The starting design is a nanobody that sits against a bacterial DUF5615 domain-containing protein, covering a patch of helix and loop with all three of its complementarity-determining regions (CDRs). The structures and binding effects described here all come from computation, and none has been measured.

Starting nanobody: QVQLVESGGGLVQAEGSLRLSCLVSGDVPNILLMGWYRQAPGKQREFVARIVLDRKIEYADSVRGRFTISKDNSKKTLYLQMGSLQPEDTAVYYCRLWDSNSYWGQGTQVTVSS

Target: MKLLLDTCVWGGTRTPLVAAGYDVVWAGDWEADPGDEQILAMAYSESRILVTLDKDFGELAIVRGFPHCGIVRLVNLSSRQQASICLAVLKRYGEELQAGAIVTTELNRVRIRPAEEEPFN

Folding the sequences together gives this model.
């Protein structure tokens, strides 16, 4: 399973995800921040689940209909919590995410928006 | 400023071929997605084919193996080569482009006679 971690995700989150066998790219390694649209497009082009802290990716996916391969939004988590909660979400909801679900998670709360049909179906 | 102009539509007999073109005019420094969509009379617009970041090409199942999407960056033109056309392919075909906004062309009519 392939992941892209948004720039604002704590870079240390990568280590336990790689140890768990995920193919991880972190946007924070890039020379410049290309912006949200480009990050989402890059995740989609490489079939990566996007992991982010930012609600703006939900707007791109839901309201503006940009295609994606699943999104995990981490809410109100410390840097250390980002890794453990992300792992738990990926283990439990990996199939839904690969189908294009959007999972929003806090420490004790998970919300799932299932994959929608294409806007034209 | 950005305009998409489709051309190449027309009337063709079943099993025939057409090549659609979409000319992009205006300043588009960072194209994220280009694609083709179609709308038959009385139906919803549906996805046909797209190119994402010059890396990923996708086709609707109904056209896979019959249609080919491509582009020529030097001519700022997106193409759709349509082969083995069937009456069910009759529709208005639209070009779409995303940069930081989403743009649609005005469409070109394709009519496939039996």
């Amino acid at each position: 399973m392939k992941l892209l971690l948004d720039t604002c995700v704590w870079g240390g989150t990568r280590t336990p995800l790689v140890a768990a066998g995920y193919d991880v790219v972190w946007a924070g390694d890039w020379e410049a921040d290309p912006g949200d649209e480009q990050i989402l497009a890059m995740a989609y082009s490489e079939s990566r689940i996007l992991v982010t802290l930012d609600k703006d990716f939900g707007e791109l996916a839901i309201v503006r209909g940009f295609p994606h391969c699943g999104i995990v939004r981490l809410v109100n988590l410390s840097s250390r919590q980002q890794a453990s909660i992300c792992l738990a979400v990926l283990k439990r909801y990996g199939e839904e995410l690969q189908a294009g679900a959007i999972v929003t998670t806090e420490l004790n709360r998970v919300r799932i928006r299932p994959a929608e049909e294409e806007p034209f179906n | 400023q950005v305009q998409l102009v489709e051309s190449g539509g027309g009337l063709v007999q079943a099993e025939g071929s057409l090549r659609l073109s979409c000319l992009v005019s205006g300043d588009v420094p960072n194209i994220l997605l280009m694609g083709w969509y179609r709308q038959a009379p009385g139906k919803q617009r549906e996805f046909v084919a797209r190119i994402v970041l010059d890396r990923k090409i996708e086709y609707a199942d109904s056209v896979r193996g019959r249609f080919t999407i491509s582009k020529d960056n030097s001519k700022k033109t997106l193409y759709l080569q349509m082969g083995s056309l069937q009456p069910e392919d009759t529709a208005v075909y639209y070009c779409r482009l995303w940069d930081s906004n989403s743009y649609w062309g005005q469409g070109t009519q394709v009519t496939v006679s039996s």

Numbering is sequential along each chain, not by an antibody scheme. In CDR1, Leu32 rests against target Glu37, Gln38, Ala41 and Phe66, and Leu33 against target Pro67. CDR2 covers the target helix from Ala41 to Glu46, CDR3 meets target Arg64 and Phe66, and framework residues Arg45 and Trp104 touch target Phe120. Each round mutates the parent, meaning the best design so far.

What does L33I+E58D do to the starting design?

Prediction: It ranks higher and becomes the parent. Binder Ile33 lies against target Pro67 as leucine did. The shorter binder Asp58 keeps the hydrogen bond to target Tyr44 but gives up packing there. Binder Arg50 and Trp98 gain packing on target Tyr44 and Pro67 respectively, while binder Leu32 and Leu53 each lose a contact. Neither mutation can be credited alone.

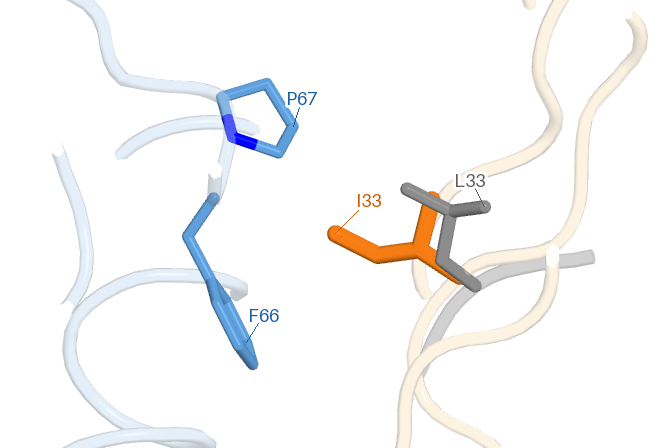
L33I beside target Phe66 and Pro67, with the old side chain gray, the new one orange and target residues blue. These views use one predicted model apiece and draw its polar contacts as dashes; the text follows the consensus of the predictions, so the two can differ.

How does L32H fare in CDR1?

Prediction: It ranks far lower. In the parent, Leu32 nestles against target Glu37 and Phe66. The variant cannot be placed reliably on the target, so its contacts are unknown, but a polar ring plausibly suits this spot less than leucine does.

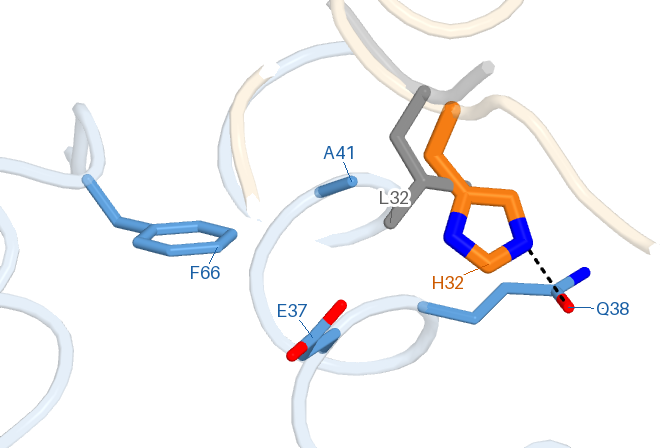
L32H among target Glu37, Gln38, Ala41 and Phe66.

What follows from R55Q+N101T?

Prediction: The pair ranks far worse, with no dependable pose. The parent's Arg55 hydrogen-bonds to target Ser45 and forms a salt bridge with target Glu46, whereas its Asn101 only grazes target Arg64. Losing the positive charge may matter, though the two mutations are not tested apart.

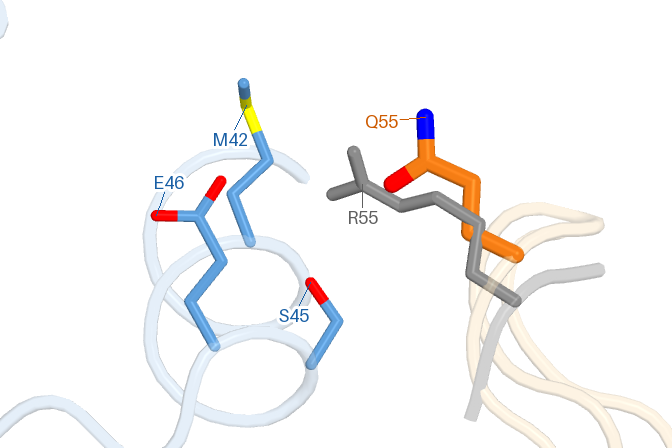
R55Q near target Met42, Ser45 and Glu46.

Where does R50Y+V52N rank?

Prediction: Far lower than the parent. Binder Arg50 normally hydrogen-bonds to target Tyr44 and lies against both it and Pro67, while binder Val52 touches target Tyr44 and Ser45. The variant's placement is uncertain; a rigid ring and a polar amide may disturb this close fit.

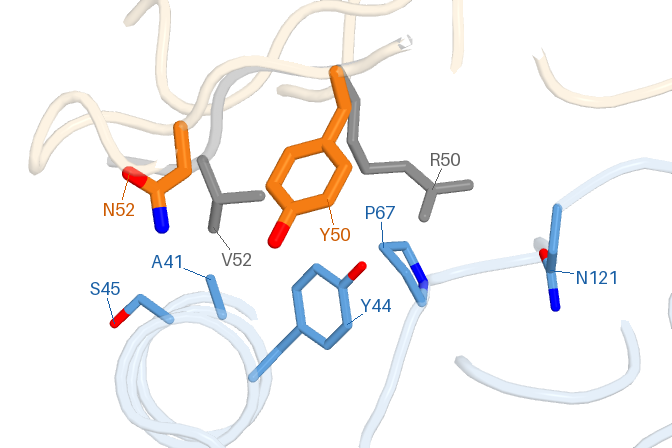
R50Y+V52N laid onto the parent's pose, with target Ala41, Tyr44, Ser45 and Pro67.

What about R50K, which keeps the positive charge?

Prediction: This also ranks far worse and yields no trustworthy pose. Charge alone therefore seems insufficient at binder position 50. Arginine's flat guanidinium group can both pack and hydrogen-bond with target Tyr44, which lysine's small amine probably cannot match.

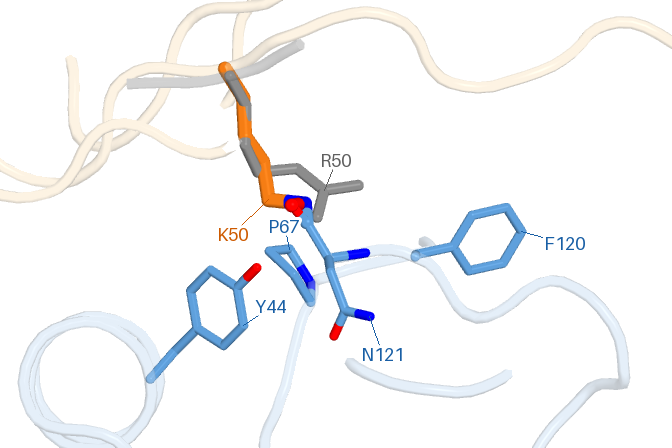
R50K with target Tyr44, Pro67, Phe120 and Asn121.

How do the two aromatics of R50W+S100Y compare with the parent?

Prediction: The variant ranks far lower, and its position is unresolved. It gives up binder Arg50 and enlarges binder Ser100, whose backbone hydrogen-bonds to target Arg64. Since even lysine fails at position 50, losing arginine could be explanation enough.

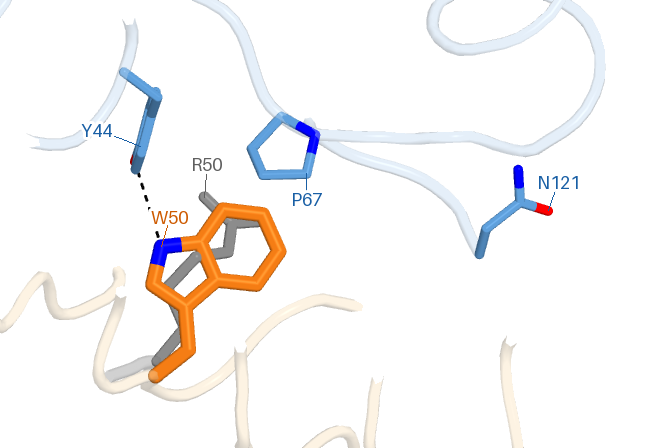
R50W beside target Tyr44, Pro67 and Asn121.

What happens with V52I+W98F?

Prediction: It ranks worse. The parent's Trp98 spreads across target Gly65, Phe66 and Pro67. Phenylalanine offers less surface, and isoleucine adds bulk where binder Val52 meets target Tyr44 and Ser45. With no reliable pose, either could be responsible.

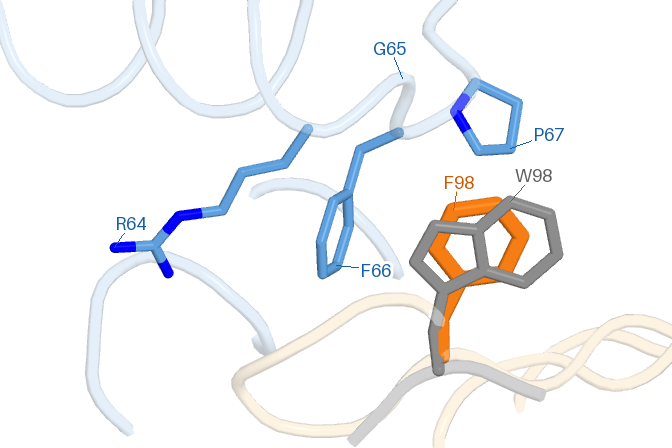
W98F against target Arg64, Gly65, Phe66 and Pro67.

Which way does D58S+S100N move the design?

Prediction: It ranks lower, without a settled placement. Serine may be too short to keep the hydrogen bond from binder Asp58 to target Tyr44. Binder Ser100 reaches target Arg64 through its backbone, so any effect of asparagine on that bond would be indirect.

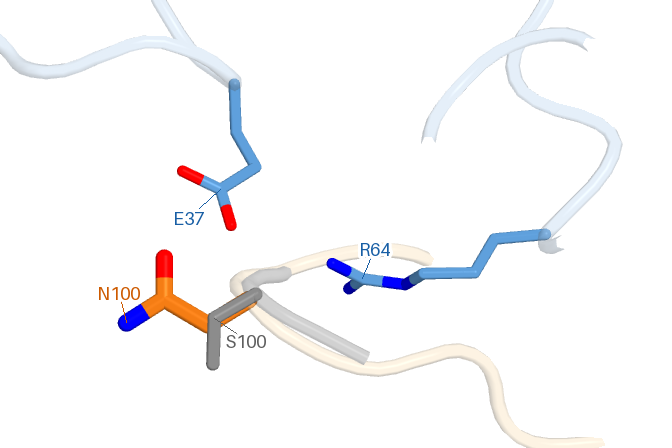
S100N near target Glu37 and Arg64.

How does CDR3 respond to W98T+S100Y?

Prediction: The design ranks far worse, and no clear pose emerges. Threonine is unlikely to cover target Gly65, Phe66 and Pro67 as binder Trp98 does, and a new ring two positions along does not appear to compensate.

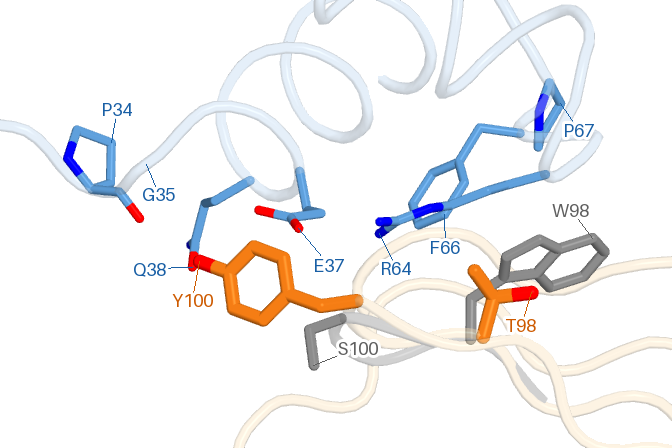
W98T+S100Y laid onto the parent's pose, with target residues including Glu37, Arg64, Phe66 and Pro67.

What comes of L53W+K56T?

Prediction: It ranks far lower. The parent's Leu53 fits against target Ala41 and Met42, and its Lys56 lies along target Ser45, hydrogen-bonding to target Ser47 and the Tyr44 backbone. The variant's contacts are uncertain, but tryptophan may crowd the helix, and threonine lacks lysine's reach.

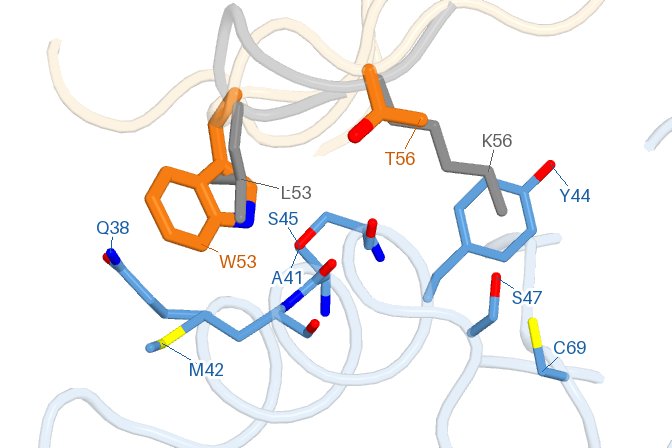
L53W+K56T laid onto the parent's pose, with target Ala41, Met42, Tyr44, Ser45 and Ser47.

How does R55K fare?

Prediction: It ranks better and is carried forward, joining L33I+E58D. Binder Lys55 makes no stable target contact, dropping arginine's links to target Ser45 and Glu46, while binder Asn30 gains a hydrogen bond to target Gln38. These contacts do not readily explain the improvement.

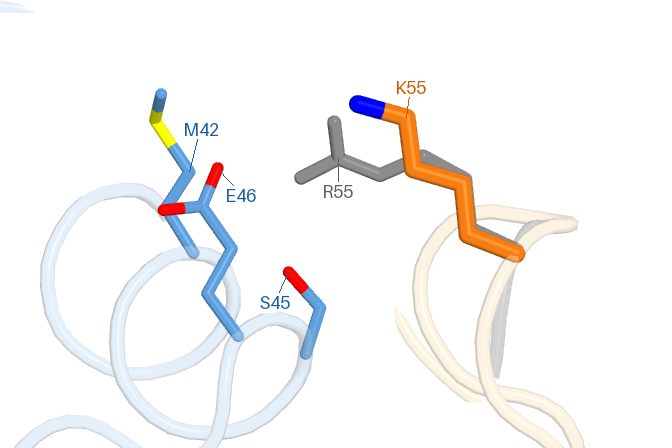
R55K near target Met42, Ser45 and Glu46.

What does adding opposite charges through N101R+S102D do?

Prediction: The variant ranks lower than the new parent. Binder Arg101 only brushes target Arg64, as asparagine did, and binder Asp102 now does likewise. Binder Lys56 gains packing on target Tyr44, but binder Arg50 stops packing there and binder Val52 leaves target Ser45, perhaps a poor trade.

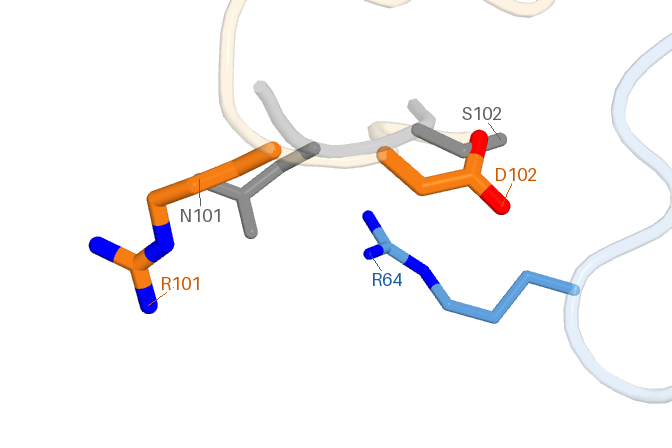
N101R+S102D beside target Arg64.

Where does R50D+V52L land?

Prediction: It ranks far worse and cannot be positioned with confidence. In this parent, Arg50 also forms a salt bridge with target Glu118. Aspartate would likely repel that partner and fall short of target Tyr44, while leucine may overfill binder Val52's place against the helix.

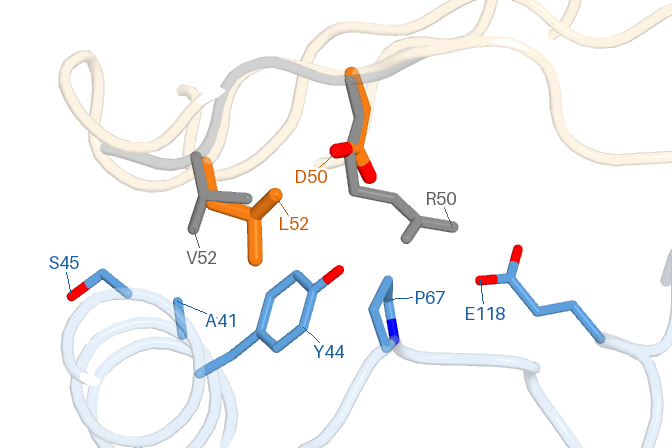
R50D+V52L laid onto the parent's pose, with target Ala41, Tyr44, Ser45, Pro67 and Glu118.

What does N101R do by itself?

Prediction: It ranks worse. Binder position 101 loses its faint touch on target Arg64, binder Asn30 loses its hydrogen bond to target Gln38, and binder Trp98 parts from target Gly65. In this setting, arginine seems to unsettle other contacts while adding none.

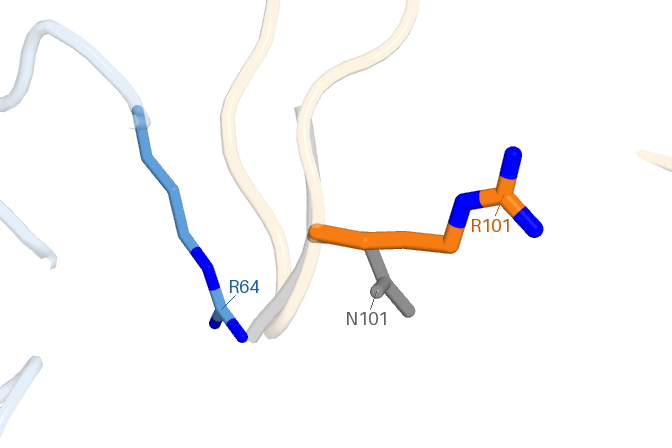
N101R beside target Arg64.

How does the combination L32H+S100Y compare?

Prediction: It ranks far lower, with no credible pose. The parent's Leu32 touches target Glu37, Gln38 and Phe66, and its Ser100 backbone bonds to target Arg64. Histidine was already costly alone, so tyrosine's share is unclear.

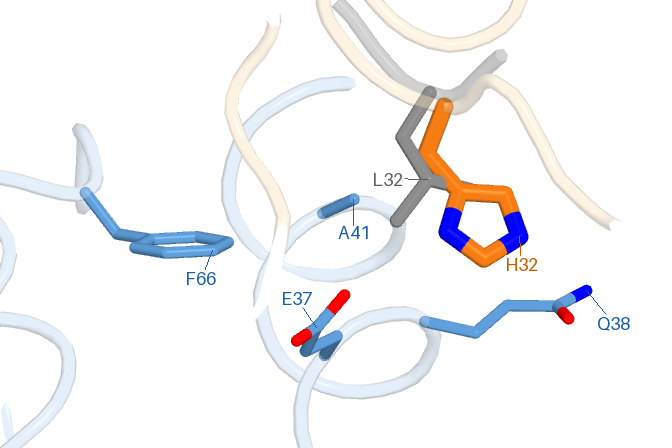
L32H with target Glu37, Gln38, Ala41 and Phe66.

What happens with I33L+N101R?

Prediction: It ranks far higher and becomes the parent. Binder Leu33 keeps target Pro67 but releases Phe66, and binder Arg101 merely grazes target Arg64. The gains lie elsewhere: binder Leu32 meets target Ala41, binder Arg96 hydrogen-bonds to the target Gly65 backbone, and binder Trp98 hydrogen-bonds to target Glu37. Binder Asn30, Val52 and Lys56 each lose a contact. Because N101R alone ranks worse, restoring leucine makes the difference here, perhaps by letting the loops settle differently. Whether Arg101 helps alongside it is untested.

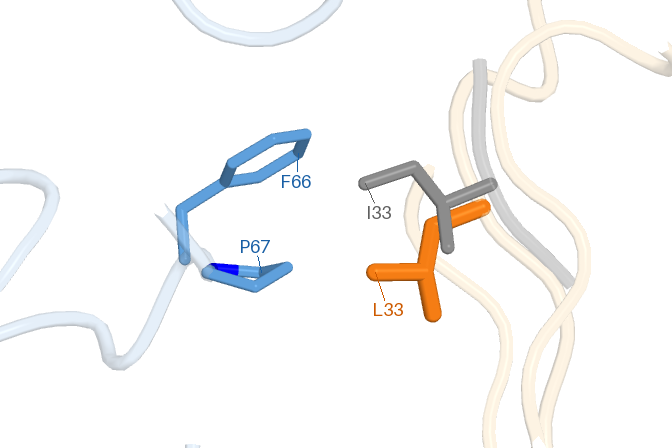
I33L beside target Phe66 and Pro67.

This design is the overall best: QVQLVESGGGLVQAEGSLRLSCLVSGDVPNILLMGWYRQAPGKQREFVARIVLDKKIDYADSVRGRFTISKDNSKKTLYLQMGSLQPEDTAVYYCRLWDSRSYWGQGTQVTVSS

It carries R55K+E58D+N101R relative to the start, ranks far better, and has a confidently predicted interface. In its model, binder Lys55 does form a salt bridge with target Glu46, and framework Tyr37 lies against target Phe120 and Asn121.

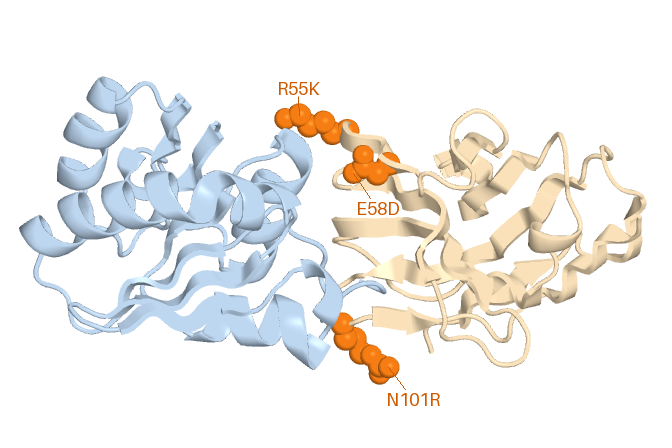
The whole final complex, with the target pale blue, the binder pale orange and side chains that differ from the start as orange spheres.

The predictions favor a binder that surrounds target Tyr44, using arginine at position 50, compact valine at 52 and an acidic hydrogen-bond partner at 58. Along the same helix they favor leucine at 53 and lysines at 55 and 56. Against the target stretch from Arg64 to Pro67, they favor binder leucines at 32 and 33, broad tryptophan at 98 and small serine at 100. The clearest things to avoid are replacing binder Arg50, even with lysine, and putting histidine at 32. Enlarging binder positions 52, 53 or 100, shrinking 56 or 98, and neutralizing 55 or 58 also look unfavorable for predicted binding, though that evidence comes only from paired mutations.